# A helical minibinder against a dinitrogenase cofactor biosynthesis protein

The target was a dinitrogenase iron-molybdenum cofactor biosynthesis protein from Dehalococcoidia, possibly a single domain of it: MKIAISTMGQTVDSEVDSRFGRCRYFVIVDLETMQSRALDNSAATGSGGVGVSTTQTIIKEGVEAIITGNCGPNAHQALTAAGIKIITGITGNVQDVIEDYRSGKLKTSSQPNVGTHTGMNPGKITD

The starting design was a minibinder of 63 residues: SNTPAIIAFVIVEGNIAAREAAAAGDEAGKKAAVQEVFKDIEKNFGDNPEVKKAMKDYLKRMS

Modelled complex:
Amino acid sequence: MKIAISTMGQTVDSEVDSRFGRCRYFVIVDLETMQSRALDNSAATGSGGVGVSTTQTIIKEGVEAIITGNCGPNAHQALTAAGIKIITGITGNVQDVIEDYRSGKLKTSSQPNVGTHTGMNPGKITD
Amino acid sequence: SNTPAIIAFVIVEGNIAAREAAAAGDEAGKKAAVQEVFKDIEKNFGDNPEVKKAMKDYLKRMS
Repeated sequence: MKIAISTMGQTVDSEVDSRFGRCRYFVIVDLETMQSRALDNSAATGSGGVGVSTTQTIIKEGVEAIITGNCGPNAHQALTAAGIKIITGITGNVQDVIEDYRSGKLKTSSQPNVGTHTGMNPGKITD
Repeated sequence: SNTPAIIAFVIVEGNIAAREAAAAGDEAGKKAAVQEVFKDIEKNFGDNPEVKKAMKDYLKRMS
């Protein structure tokens, strides 16, 4: 069983990145071995439709949950369809977040925590 | 490896792409928008024939 955390750096000593789709890294943690590794997501920091690519990367990793600060409605819908638990509103040190998850302290988010983007492209919903 | 979950994801991504094209005023471009997203899905999951079939079936229903 594995989890993914959006992170500012490549190790468990780093901080949670507040962005799901445009975060710099994901730290993937195997909860059976407590080993972790980083996925570089920095290519997704450009403009355009990066949310689809990031969501597919996470689904391909086979994680049970994604832990992040913010997750937009499109990513939330896609991750939910793939059966992945989504935990938002999380900040702070990655190691602490891993322990909070393991102890059952983190609550699954049933709705996205960022709204429709209004002003850049009328009628477009992005993550 | 979790084929049913990936198929559910395919359907949702198709629906999102079509909805975003319609919201941008491009009703005629809905199918092209879905096809573009499905090219990305094929890069990651195209080895799975059930996922490829789900994408084909989705596009057929749009016609």

The site lay mainly on two helical stretches of the target, one bearing Thr55, Gln56, Ile59 and Lys60, the other Asn74, Gln77, Ala78, Ala81 and Ala82. The binder's first helix ran along the latter, with its Phe9 reaching across both, while its second helix met the former.

All structures and binding outcomes here were predictions, with no experiment behind them. A script chose the swaps, always in the binder, and each mutant was made from and compared with the incumbent, the best design so far.

## The Asn74 end and the Gln56–Lys60 ridge

The first mutant, p.Glu20Lys, was less likely to bind than the starting design, by the model. Glu20, in the binder's first helix, had formed a hydrogen bond with the target's Asn74. With lysine there, the complex could not be placed reliably. The charge reversal may have been unwelcome at this end of the site.

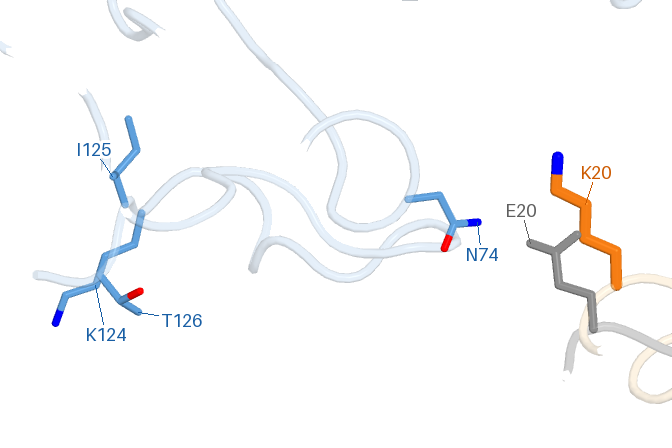
The p.Glu20Lys swap near target Asn74, Lys124, Ile125 and Thr126, with the old side chain in gray, the new in orange and target residues in blue. Dashes in these pictures mark polar contacts in a single prediction; a bond that most other predictions lack is treated as absent in the text.

One helical turn away, p.Ile16Asn was predicted to weaken binding. The isoleucine had rested against the target's Asn74 and Gln77, and the mutant gave no dependable structure. Even polar residues offer flat amide faces and methylene groups, which a branched hydrocarbon probably covered better than asparagine could.

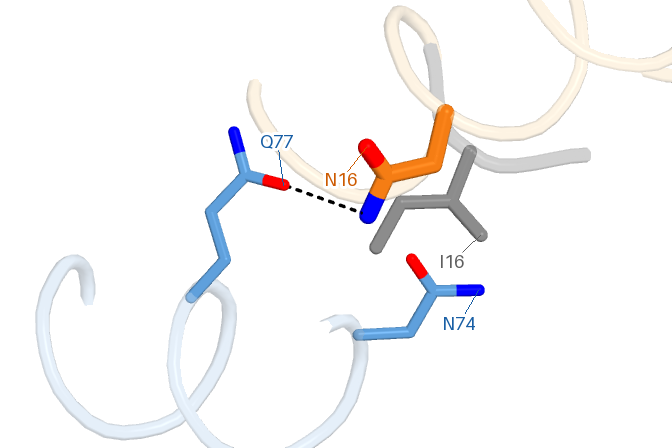
The p.Ile16Asn swap beside target Asn74 and Gln77.

Combining p.Glu20Asn with p.Phe45Tyr made binding less likely, by the model. The first swap removed the charge from the partner of target Asn74. The second added a hydroxyl to a helix 2 ring that had lain against the target's Gln56, Ile59 and Lys60. The mutant's position was uncertain, and either swap could have been responsible.

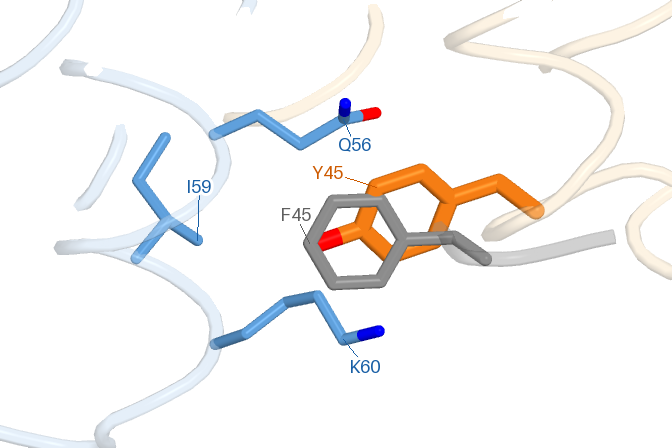
The p.Phe45Tyr swap with target Gln56, Ile59 and Lys60.

Next came p.Asn44Asp, which was predicted to strengthen binding greatly. Asn44, in helix 2, had hydrogen-bonded to the target's Gln56 and leaned on its Lys60. Aspartate, nearly identical in shape, kept both interactions and added a salt bridge to that lysine, while binder Asp40 gained a backbone hydrogen bond with Gln56. The likely advantage was a complementary charge delivered without any new bulk. This mutant became the incumbent.

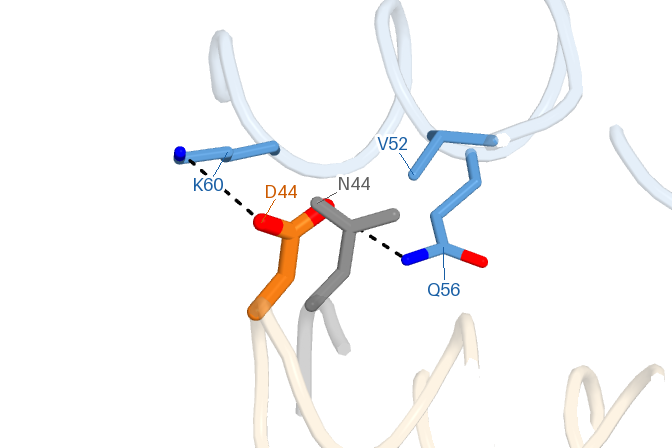
The p.Asn44Asp swap with target Val52, Gln56 and Lys60.

## The Ala81 edge and the centre of the site

The pair p.Ala8Lys and p.Lys60Arg was predicted to weaken binding. Lysine at position 8 touched the target's Ala81, as alanine had. The binder's own residue 60, in helix 3, had no lasting contact with the target in either form. Binder Glu13 and Val37 even picked up contact with target Val52, so the contacts left the decline unexplained.

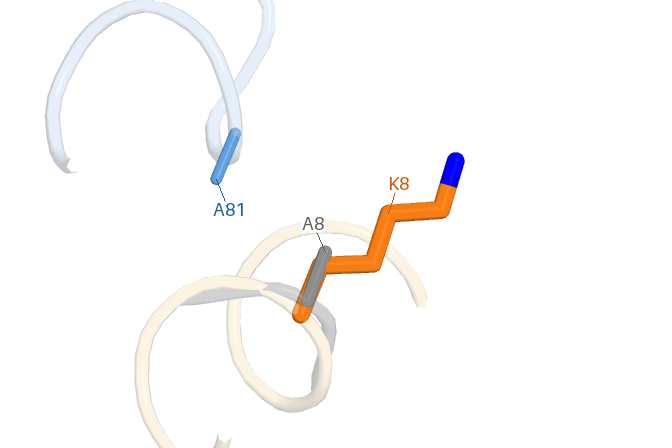
The p.Ala8Lys swap next to target Ala81.

With p.Asp40Phe and p.Ile41Met, the design was far less likely to bind, by the model. Binder Asp40 had sat against the target's Val52 and made the backbone hydrogen bond with Gln56, which Ile41 only grazed. No trustworthy complex emerged. A bulky ring may have crowded this approach to the target, though the methionine could also have disturbed helix 2.

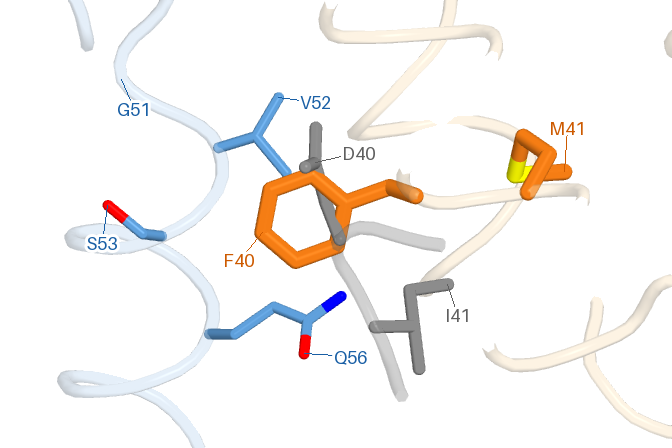
The p.Asp40Phe and p.Ile41Met swaps near target Gly51, Val52, Ser53 and Gln56.

On its own, p.Ala8Lys was predicted to weaken binding sharply. The contact with target Ala81 persisted, again leaving no visible cause. A methyl group on the target offered a lysine's charge nothing to pair with, but that was at most a partial explanation.

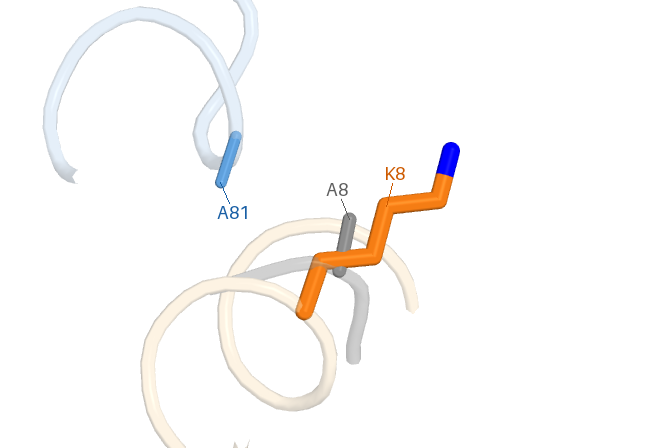
The lone p.Ala8Lys swap with target Ala81.

The model rated a mutant carrying p.Phe9Gln and p.Ile16Thr much less likely to bind. Binder Phe9 had filled the space among the target's Thr55, Gln56, Ile59 and Ala78, and Ile16 had covered Asn74. Both replacements were smaller and more polar, and the binder could no longer be positioned with confidence. Lost hydrophobic burial was a plausible cause, though its division between the swaps was unknown.

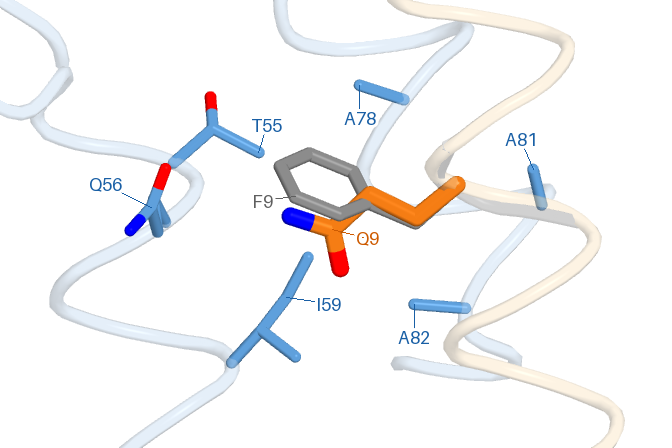
The p.Phe9Gln swap, superimposed on the earlier design's pose, among target Thr55, Gln56, Ile59, Ala78, Ala81 and Ala82.

## Along the first helix and its flanks

Together, p.Glu20Asp and p.Gln35Glu were predicted to strengthen binding. The shorter Asp20 gave up the hydrogen bond and merely brushed target Asn74, while position 35, in helix 2, stayed out of regular contact. No new contact accounted for the gain. Taken with the lysine and asparagine mutants, it suggested that negative charge at position 20 mattered more than that hydrogen bond, although the added acid at 35 might have helped. Both swaps passed into the new incumbent.

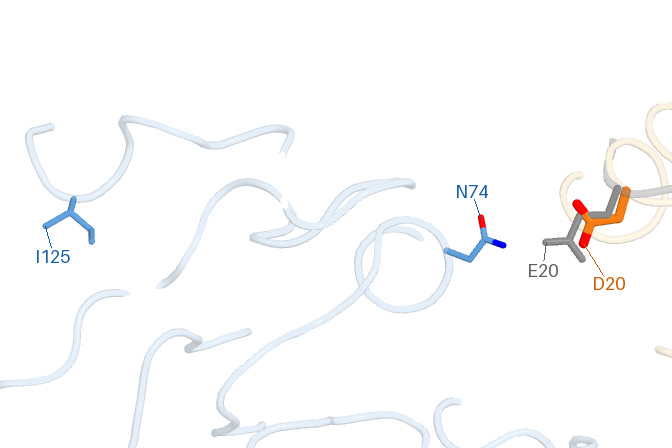
The p.Glu20Asp swap near target Asn74 and Ile125.

Pairing p.Ala8Lys with p.Asp40Gln left predicted binding about the same, and the incumbent stayed. Lys8 still met target Ala81. Gln40 lost the contact with target Val52 but kept the backbone hydrogen bond with Gln56, which needed no particular side chain. Binder Glu13 and Val37 came against Val52, and Asp44 against Gln56. These contacts may have offset a cost of Lys8, or that cost may have depended on the background.

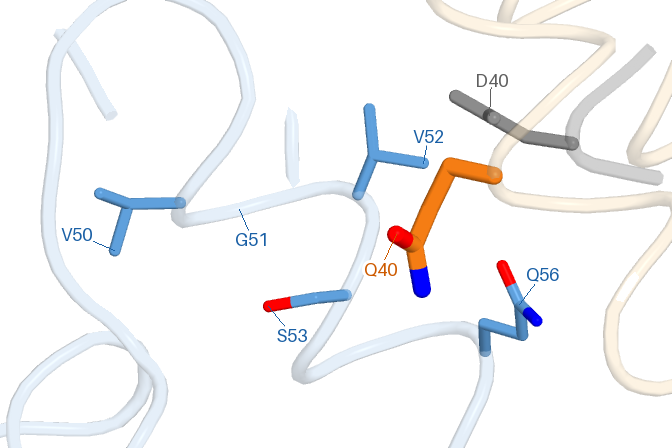
The p.Asp40Gln swap with target Val50, Gly51, Val52, Ser53 and Gln56.

For p.Phe9Tyr with p.Arg19Gln, the prediction was much weaker binding. The mutant, which had no reliable placement, altered both the ring next to target Ile59 and Ala78 and the arginine that had hydrogen-bonded to target Asn74. Tyrosine's hydroxyl may have lacked room or a partner, and glutamine may have been too short to stand in for arginine. The two effects could not be separated.

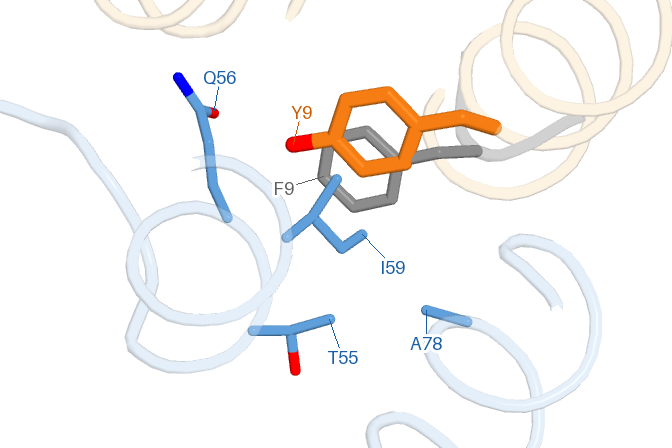
The p.Phe9Tyr swap, overlaid on the earlier design's pose, with target Thr55, Gln56, Ile59 and Ala78.

## Around Val52 and the Ser47 loop

The mutant bearing p.Glu13Ala and p.Val37Arg was far more likely to bind, by the model. Val37, in helix 2, had made no consistent contact. Arginine reached across the target's Val52 and hydrogen-bonded to its Ser53, its Gln56 and the backbone of its loop residue Ser47. A long stem ending in a guanidinium group, which donates hydrogen bonds in several directions, seemed well suited to this cluster of acceptors.

In helix 1, Glu13 had only skimmed target Ser53 and Ala78, and Ala13 just brushed Val52. Binder Phe9 and Ile16 now closed against Val52, while Asp40 left it. The smaller alanine may have made room, so the gain could not be assigned to arginine alone. Both swaps were carried forward in the new incumbent.

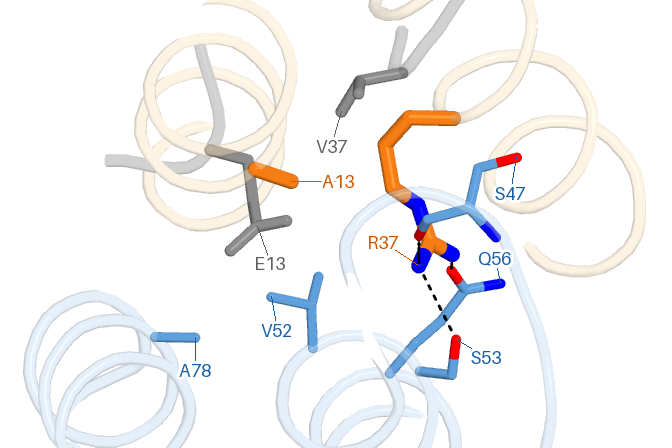
The p.Val37Arg and p.Glu13Ala swaps with target Ser47, Val52, Ser53, Gln56 and Ala78.

Predicted binding was essentially unchanged by p.Asp40Ser, which was not retained. Serine preserved the backbone hydrogen bond with target Gln56 and added another hydrogen bond to that residue. Binder Arg19 also bonded to target Gln77, while Phe45 lost touch with Gln56. Extra hydrogen bonds evidently need not bring a net gain, perhaps because exposed groups must give up water to form them.

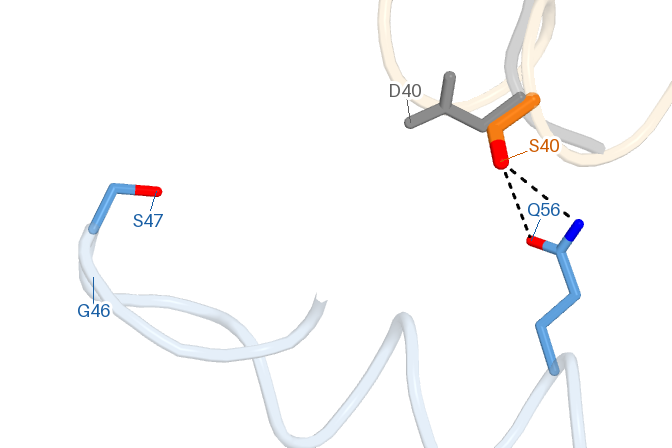
The p.Asp40Ser swap near target Gly46, Ser47 and Gln56.

The double reversion p.Arg37Val and p.Asp44Asn was predicted to weaken binding. Valine lost the whole arginine network. Asn44 kept its hydrogen bond to target Gln56 and its contact with target Lys60, but the salt bridge disappeared, as did the backbone bond from binder Asp40. These losses mirrored the earlier gains, without showing which mattered more.

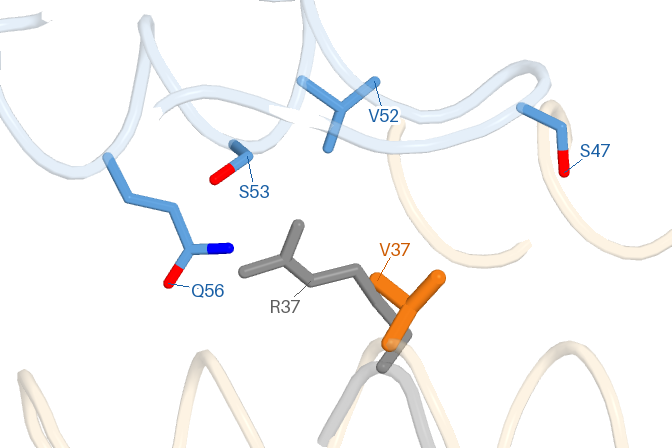
The p.Arg37Val swap with target Ser47, Val52, Ser53 and Gln56.

When p.Ala13Gln accompanied p.Arg37Val, the model made binding far less likely. Gln13 pressed against target Val52, and binder Ile16 lost its hold there. Val37 touched target Ser47 but had no side-chain donors to replace arginine's. The new contacts apparently made poor substitutes for the old.

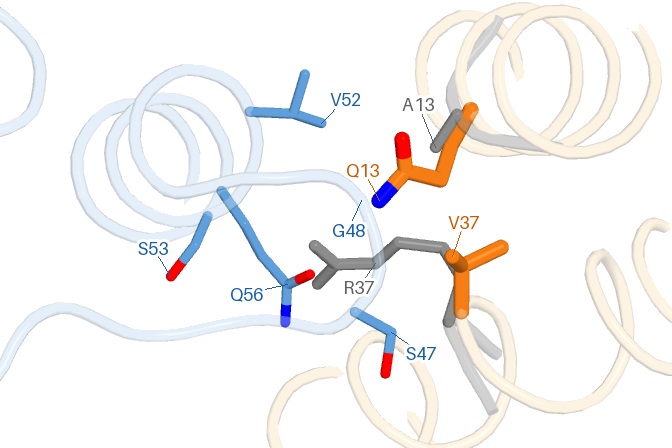
The p.Arg37Val and p.Ala13Gln swaps with target Ser47, Gly48, Val52, Ser53 and Gln56.

A mutant with p.Ala13Leu and p.Arg37Lys was less likely to bind, by the model. Lys37 kept the positive charge yet found no stable partner, suggesting that arginine's reach and shape mattered. Leu13 hardly met target Val52, while binder Ile16 lost that residue and Val12 lost target Ala81. As with glutamine, a larger residue at 13 may have held helix 1 slightly away.

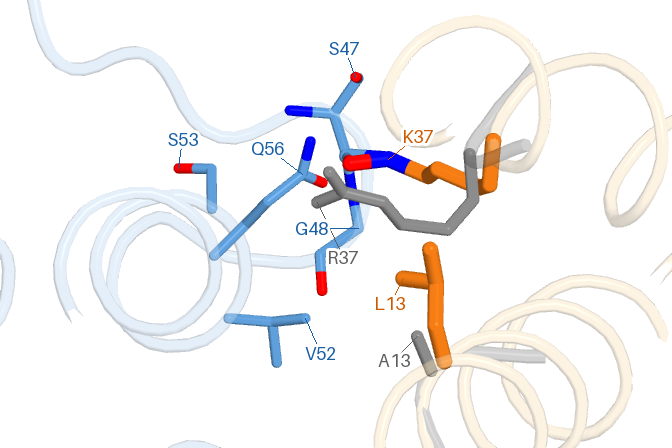
The p.Arg37Lys and p.Ala13Leu swaps with target Ser47, Gly48, Val52, Ser53 and Gln56.

## Position 8 and the third helix

Applied to this incumbent, p.Ala8Lys with p.Lys60Arg made little difference to predicted binding and was not kept. Lys8 lay against target Ala81, the binder's Arg60 remained outside the interface, and its Phe45 lost contact with target Gln56. The same pair had done harm earlier. The reinforced interface may have tolerated it better, but the contacts gave no clear reason.

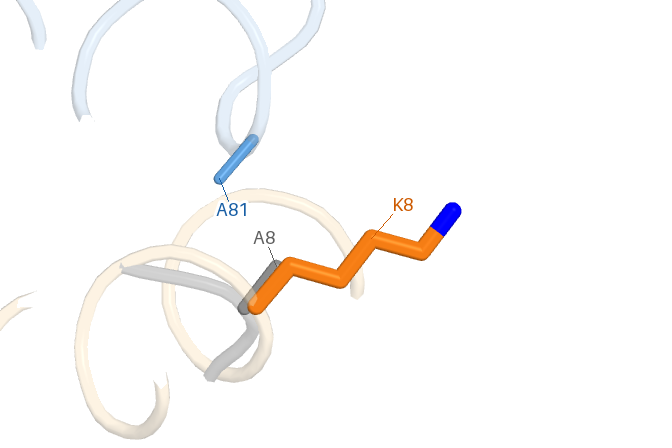
The p.Ala8Lys swap in this background, beside target Ala81.

## What the target asked of a binder

The best design overall carried p.Glu13Ala, p.Glu20Asp, p.Gln35Glu, p.Val37Arg and p.Asn44Asp. By the model, it was far more likely to bind than the starting design, and its interface was predicted with confidence.

Its sequence was: SNTPAIIAFVIVAGNIAARDAAAAGDEAGKKAAVEERFKDIEKDFGDNPEVKKAMKDYLKRMS

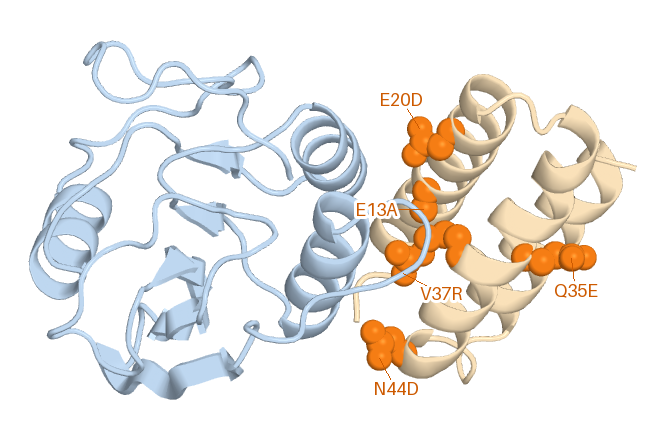
The final complex, with the target in pale blue, the binder in pale orange and side chains that differ from the start as orange spheres.

The predictions favored a hydrophobic face on helix 1, with Phe9 among the target's Val52, Thr55, Gln56, Ile59 and Ala78, and Ile16 against its Val52 and Asn74. Binder Ala5, Ala8 and Val12 covered the alanine-rich target helix, though positions 5 and 12 were never varied. At the far end, the favored designs kept Arg19 bonded to target Asn74 and an acid at position 20.

On helix 2, the predictions favored Asp44 opposite target Lys60, the clearest gain from a single swap, with Phe45 alongside. They also favored Arg37 reaching the target's Ser47, Ser53 and Gln56, together with a small residue at binder position 13. Position 40 bonded through its backbone and appeared to tolerate several polar side chains.

The swaps to avoid, by the model, were asparagine at 16 and lysine at 20, along with lysine at 8, which was costly alone and never part of an improvement. Polar replacements at 9, glutamine at 19, tyrosine at 45, phenylalanine at 40 with methionine at 41, larger residues at 13, and valine or lysine at 37 were also disfavored, though only on the evidence of paired swaps.